Scientist: The target is a cyanobacterial antitoxin Xre/MbcA/ParS-like toxin-binding domain-containing protein, possibly just one domain of it: MVLLKAVRRAGEELGLKPQEIDQAIGKRARYSSSERLPKGNNRNFVRQMKVQIQSSMDPHTQQMMIASVLRLHRSLSALVGGDITLMRHWMATANRHTGGVPREQLQDPGQLVKLVQYLDAMRGRP

The starting binder is a nanobody, numbered sequentially rather than by an antibody scheme: QVQLVESGGGLVQPGGSLRLSCVDSRSIARASDMNWYRQAPGKERELVAALTIDGRTDYADSVKGRFTISRDNAKNTVYLQMRDLKPEDTAVYYCNLGLLGSVDSLPWGQGTQVTVSS

Modelled complex:
């Protein structure tokens, strides 16, 4: 829950819509198992919905995506001195070194890892 | 707000030299692709020189061998050394940063005028 709030806040600062960040981390809706249903027909429906939400991405990949978005945000913020306007510009602009638009690349696990690696390499430059 | 300040322009005779400077107020130049553009009256702005983050340079054919782009990361400054200047080099020169590899730029500065006249 704390990490979910943190990653959604980071996504907002990166200029992502709430739906975009939720899609990237495998969350389509804020659906919890604490919701109670009457005995009967709806029990299988709620179980299937919970599995769909959780199974859109396996738990290890989901944790990797959350950690990667948080690291992307931290690394980008450090490089631009916390300037949200510059962060959003970078996310929304085609990039000759990453080979695409970071906001779009973020949705793919492999490309997101490459974005993080790129930004971390820039932080290490003299 | 990021601002780029160009300087070093002036009036010079054909065959002369000038060194243009571009100072980055937010100190992001070391993490950016660097470009110099120029715009002559009535013409579109054109790329003159580029220096990528990894040090690769590229030049417009019209200035190859005469212009050299470089940077000093300690001063957050990008230079355009211009030699053997010709009347057709007369233009306002602008620097531009591709932030962390972005293909489009931060806001343009006011530029610096270079006039080559006998």
């Amino acid at each position: 829950m704390v990490l979910l709030k943190a990653v959604r806040r980071a996504g907002e600062e990166l200029g992502l819509k709430p739906q975009e960040i939720d899609q990237a981390i495998g969350k389509r809706a804020r659906y919890s198992s604490s919701e109670r249903l009457p005995k009967g027909n709806n029990r299988n429906f709620v179980r299937q919905m919970k599995v769909q939400i959780q199974s859109s991405m396996d738990p290890h990949t989901q944790q990797m995506m959350i950690a990667s978005v948080l690291r992307l945000h931290r690394s980008l913020s450090a490089l631009v001195g916390g300037d949200i306007t510059l962060m959003r510009h970078w996310m929304a602009t085609a990039n000759r070194h990453t080979g695409g638009v970071p906001r779009e690349q973020l949705q793919d696990p492999g490309q997101l890892v490459k974005l993080v690696q790129y930004l971390d390499a820039m932080r290490g430059r003299p | 707000q990021v601002q780029l300040v160009e300087s070093g322009g002036g009036l010079v005779q054909p065959g002369g030299s000038l060194r243009l400077s571009c100072v980055d107020s937010r100190s992001i130049a070391r993490a950016s692709d660097m470009n110099w553009y120029r715009q002559a009256p009535g013409k579109e702005r054109e790329l003159v020189a580029a220096l990528t983050i990894d040090g690769r340079t590229d030049y417009a054919d019209s200035v190859k061998g005469r212009f050299t782009i470089s940077r000093d990361n300690a001063k957050n400054t990008v230079y355009l050394q211009m030699r053997d200047l010709k009347p057709e080099d007369t233009a306002v020169y602008y620097c531009n940063l591709g932030l962390l590899g972005s293909v489009d730029s931060l806001p343009w500065g006011q530029g610096t005028q270079v006039t080559v006249s006998s």

What is the site like?

Colleague: Target helices supply a hydrophobic surface of L79, V80, L86, W90, Y118 and M122, beside a more polar loop from T93 to H97. The binder's CDR3 spans both, with CDR1 and CDR2 alongside. Every structure here is a prediction, and every effect comes from comparing modelled interfaces, not from measurement.

Scientist: What does D33N do in the binder's CDR1?

Colleague: It is predicted to impair binding. D33 forms a salt bridge with target R96 and a hydrogen bond to H97, whereas neutral N33 only grazes H97. Binder I53 also loses its backbone hydrogen bond to target R125. The negative charge probably matters, so D33 stays.

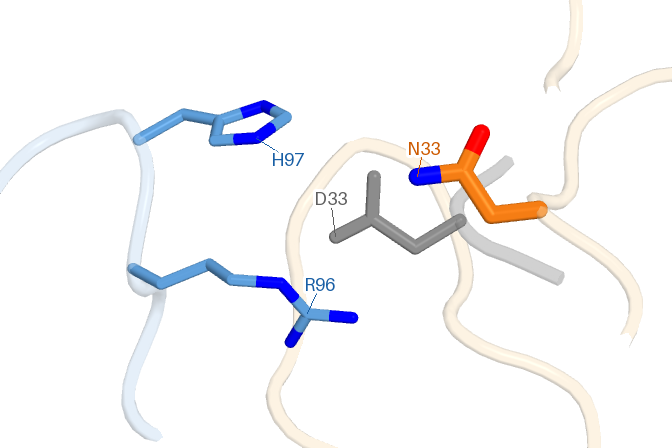
D33N beside target R96 and H97, with the old side chain gray, the new one orange and target residues blue. Throughout, dashed lines are the polar contacts of just the one model drawn; the discussion ignores those that don't recur across predictions.

Scientist: And G98K, in CDR3?

Colleague: This mutant ranks better and becomes the running best. Neither residue makes lasting contact with the target. Elsewhere, binder I28 gains target V80 and binder L106 gains target L86, while D33 loses its hydrogen bond to target H97 and V103 its side-chain contact with target R96. Replacing flexible glycine may steady the loop, but that is an inference.

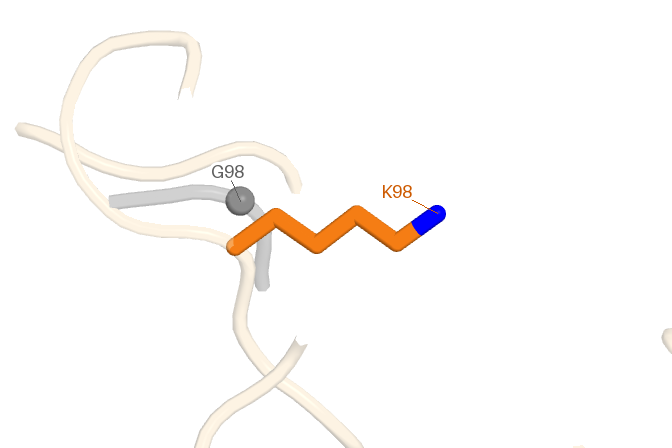
G98K, with no target residue near enough to draw.

Scientist: What about A31L in CDR1 with I53L in CDR2?

Colleague: Predicted binding is stronger, and both replacements join the running best. A31 hardly reaches target L79, while the longer leucine rests against it. Position 53 trades its contacts with target R125 for M122, and binder I28 lets go of target V80. Better hydrophobic contact is a plausible cause, though neither replacement can take the credit alone.

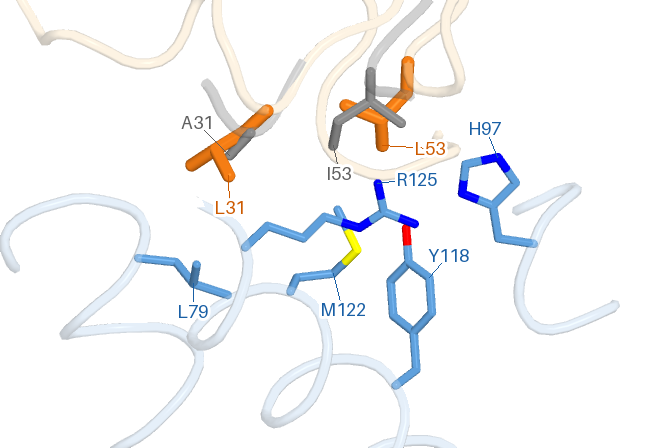
A31L and I53L near target L79, H97, Y118, M122 and R125.

Scientist: How does CDR3 take G101T with V103W?

Colleague: Computed binding goes down sharply, and the pair is dropped. In the running best, G101 and V103 hydrogen-bond backbone to backbone with target R96 and A94, respectively. The mutant has no reliable predicted placement. Such close pairing may leave little room for a branched threonine or a bulky tryptophan.

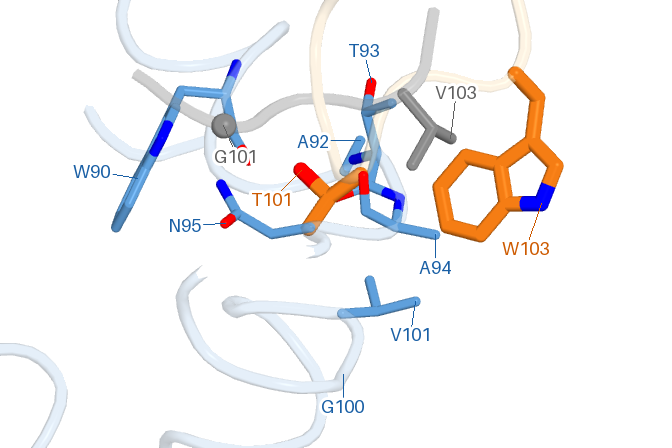
G101T and V103W laid onto the earlier design's pose, near target W90 and A92 to N95.

Scientist: What happens with D58N in CDR2?

Colleague: Predicted binding is essentially unchanged, so D58 remains. Neither side chain engages the target. This is the same chemical change as D33N, but here there is no salt bridge with the target to lose.

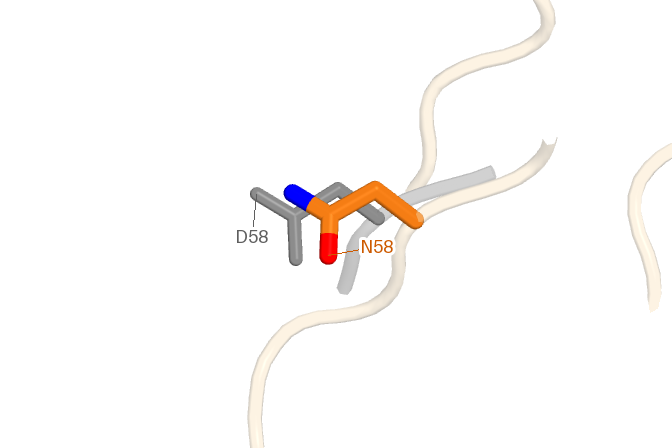
D58N, with no target residue within drawing range.

Scientist: Take L31Y in CDR1 with L100F in CDR3.

Colleague: That ranks far worse, and both leucines stay. Y31 still meets target L79. L100 lies against target W90, Y118 and M122, with backbone hydrogen bonds to W90, N95 and Y118. F100 keeps those bonds and spreads toward target L76, L79, V80 and L119, but binder L99 loses target V80. The rings may crowd the site, so touching more residues need not mean fitting better.

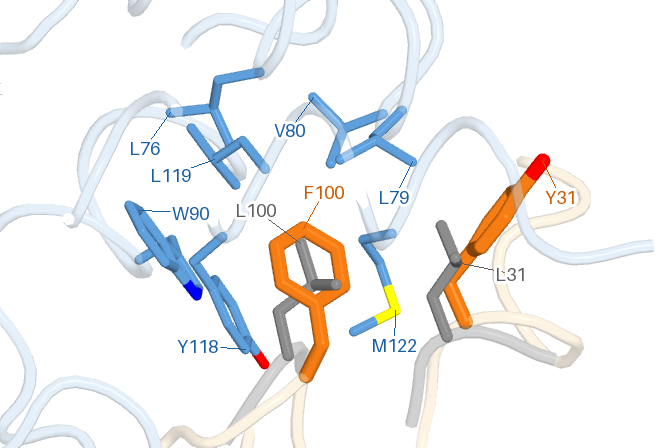
L31Y and L100F among target L76, L79, V80, W90, Y118, L119 and M122.

Scientist: And L31F together with L53A?

Colleague: Predicted binding is much weaker, so neither is kept. F31 retains target L79 and reaches M122, while A53 gives up M122 and makes a backbone hydrogen bond to target R125. Binder I28 regains target V80. Perhaps the ring is a poor stand-in for leucine's contact with M122, but the two effects cannot be separated.

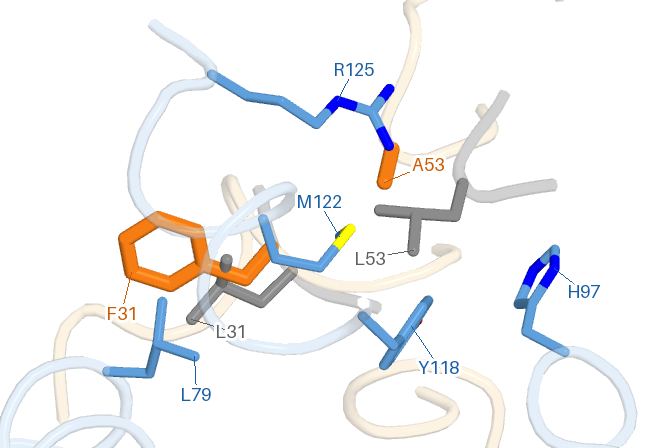
L31F and L53A near target L79, H97, Y118, M122 and R125.

Scientist: What comes of L99R with L100F, both in CDR3?

Colleague: The pair is predicted to impair binding severely and is set aside. L99 normally nestles against target V80, L86 and W90, with L100 against W90, Y118 and M122. The mutant's position on the target is uncertain, so its contacts cannot be read. Burying arginine's charge there would probably be costly, though F100 may contribute too.

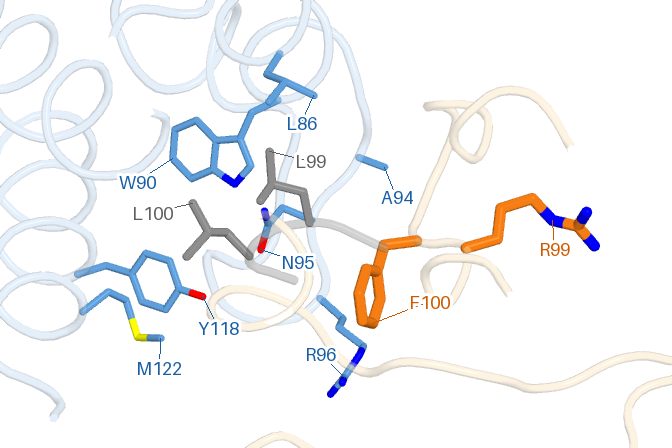
L99R and L100F laid onto the earlier design's pose, near target L86, W90, R96, Y118 and M122.

Scientist: How does L53H fare alone?

Colleague: Computed binding goes down, and L53 stays. Leucine sits against target M122, whereas histidine only brushes H97, M122 and R125. A flat, polar ring seems a poorer partner for methionine's nonpolar side chain.

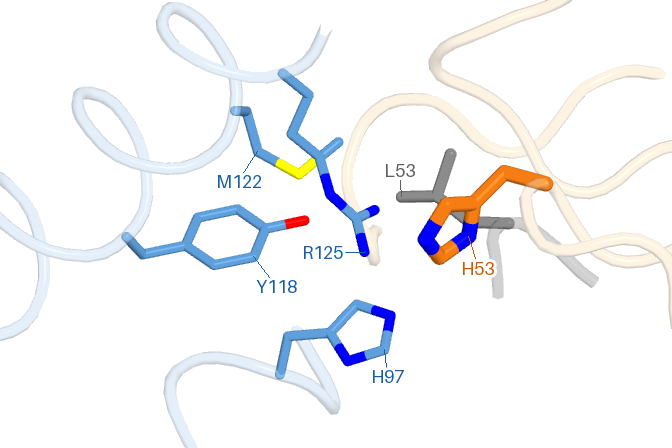
L53H beside target H97, Y118, M122 and R125.

Scientist: And L99F alone?

Colleague: It ranks far worse, leaving the running best unchanged. Phenylalanine keeps target L86 and W90 but exchanges V80 for H89. Both side chains are hydrophobic, so shape is the likely issue: branched leucine appears to fit toward V80 in a way the ring cannot.

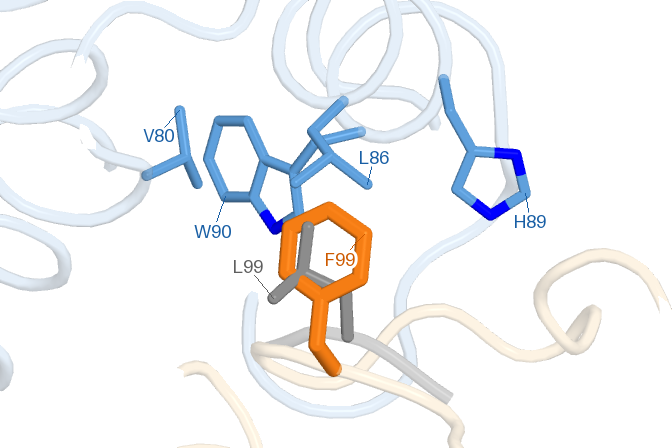
L99F with target V80, L86, H89 and W90.

Scientist: What about L53F in CDR2 with L106T in CDR3?

Colleague: Predicted binding is far weaker, and both are discarded. F53 keeps target M122 and adds H97 and R125. The smaller, more polar T106 loses leucine's contacts with target L86 and H89, and binder L99 slips off target W90. That lost hydrophobic cover could explain the drop, but F53 may share the blame.

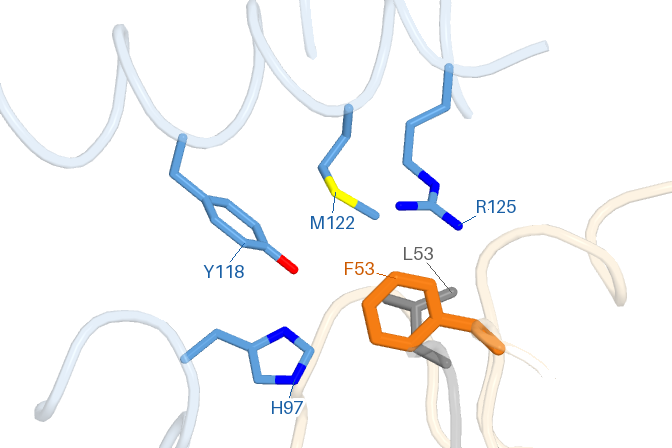
L53F near target H97, Y118, M122 and R125.

Scientist: What do A29V in CDR1 and D104S in CDR3 do?

Colleague: Together they are predicted to improve binding, and this mutant is now the running best. Position 29 has no persistent target contact before or after. S104, like D104, lies against target T93 and makes a backbone hydrogen bond to H89. The contacts do not explain the gain or show which replacement supplies it.

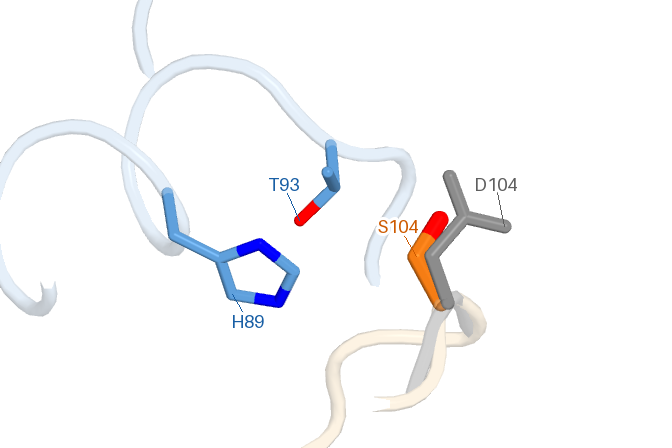
D104S beside target H89 and T93.

Scientist: How about S102F in CDR3?

Colleague: Computed binding goes down steeply, so S102 is retained. Serine hydrogen-bonds to target T93, while the mutant cannot be placed on the target with confidence. Phenylalanine has no hydroxyl and is probably too large for this spot against the target loop.

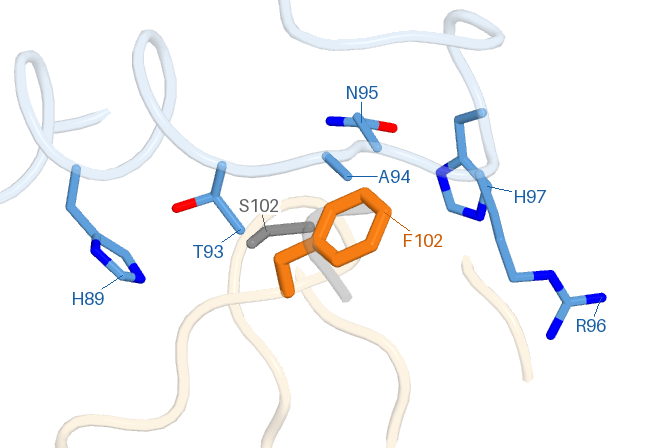
S102F near target H89 and T93 to H97.

Scientist: And L99F combined with L100F?

Colleague: This mutant ranks much worse and is not carried forward. F99 again swaps target V80 for H89. F100 keeps the backbone hydrogen bonds and gains target L76, V80 and Y118, but loses M122. Binder L53 loses target M122 as well, S104 loses target T93, and S102 touches T93 without its hydrogen bond. L99F alone already brings a large predicted loss, so F100's share is unclear.

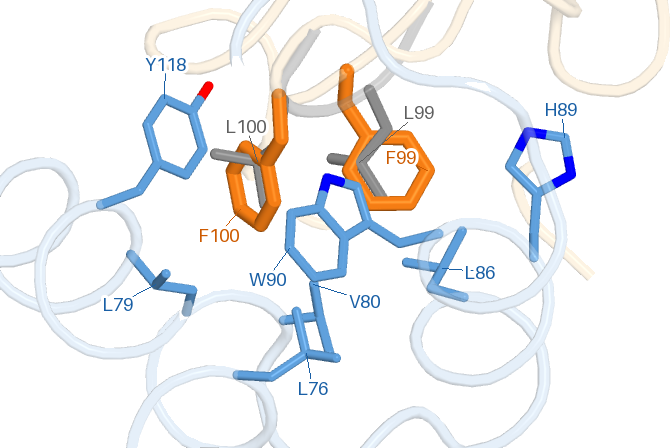
L99F and L100F among target L76, L79, V80, L86, H89, W90 and Y118.

Scientist: What does S102T with L106V do in CDR3?

Colleague: Predicted binding is weaker, and the running best stands. T102 touches target W90 and T93 but lacks serine's hydrogen bond, and the shorter V106 only skims target L86 and H89. Binder L100 loses target L79, and S104 loses target T93. Either replacement could be loosening the loop's fit.

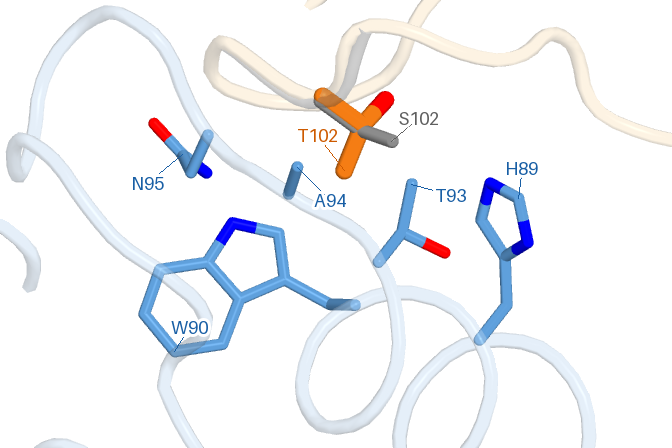
S102T near target H89, W90, T93, A94 and N95.

Scientist: Which design is best overall?

Colleague: The one carrying A29V, A31L, I53L, G98K and D104S. It ranks far better than the start, with a confidently predicted interface, though whether it really binds is unknown. Its sequence is: QVQLVESGGGLVQPGGSLRLSCVDSRSIVRLSDMNWYRQAPGKERELVAALTLDGRTDYADSVKGRFTISRDNAKNTVYLQMRDLKPEDTAVYYCNLKLLGSVSSLPWGQGTQVTVSS

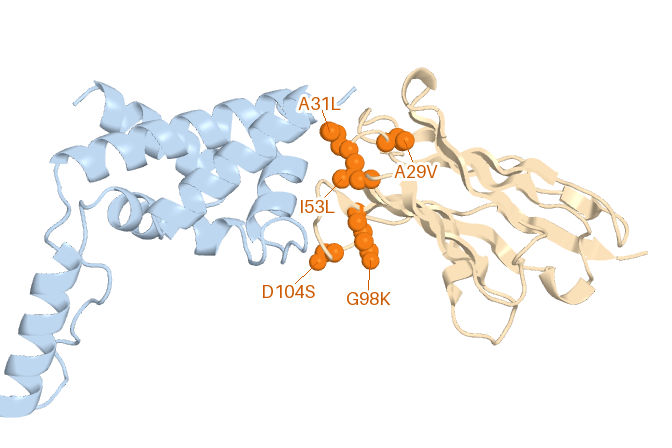
The whole final complex, with the target pale blue, the binder pale orange and side chains that differ from the start as orange spheres.

Scientist: So what does this target want from a binder?

Colleague: The predictions favor leucine-sized hydrophobic side chains against its helices. Binder L99 covers target V80, L86 and W90, and binder L100 meets target L79, W90 and M122 while its backbone bonds to W90, N95 and Y118. Around them, binder L31, L53 and L106 rest on target L79, M122 and the L86–H89 patch, respectively.

Along the target loop, they favor compact residues and specific polar partners: binder G101 and V103 for backbone pairing with target R96 and A94, S102 for a hydrogen bond to target T93, and acidic D33 for target R96. Binder K98 helps without a direct contact, and V29 and S104 are supported as a pair.

The predictions argue against neutralizing binder position 33, enlarging 101 to 103, shortening 106, or putting rings in place of the interface leucines. Among those ring replacements, only L53H and L99F are seen alone, so the case at 31 and 100, like that at 101, 103 and 106, rests on combined replacements.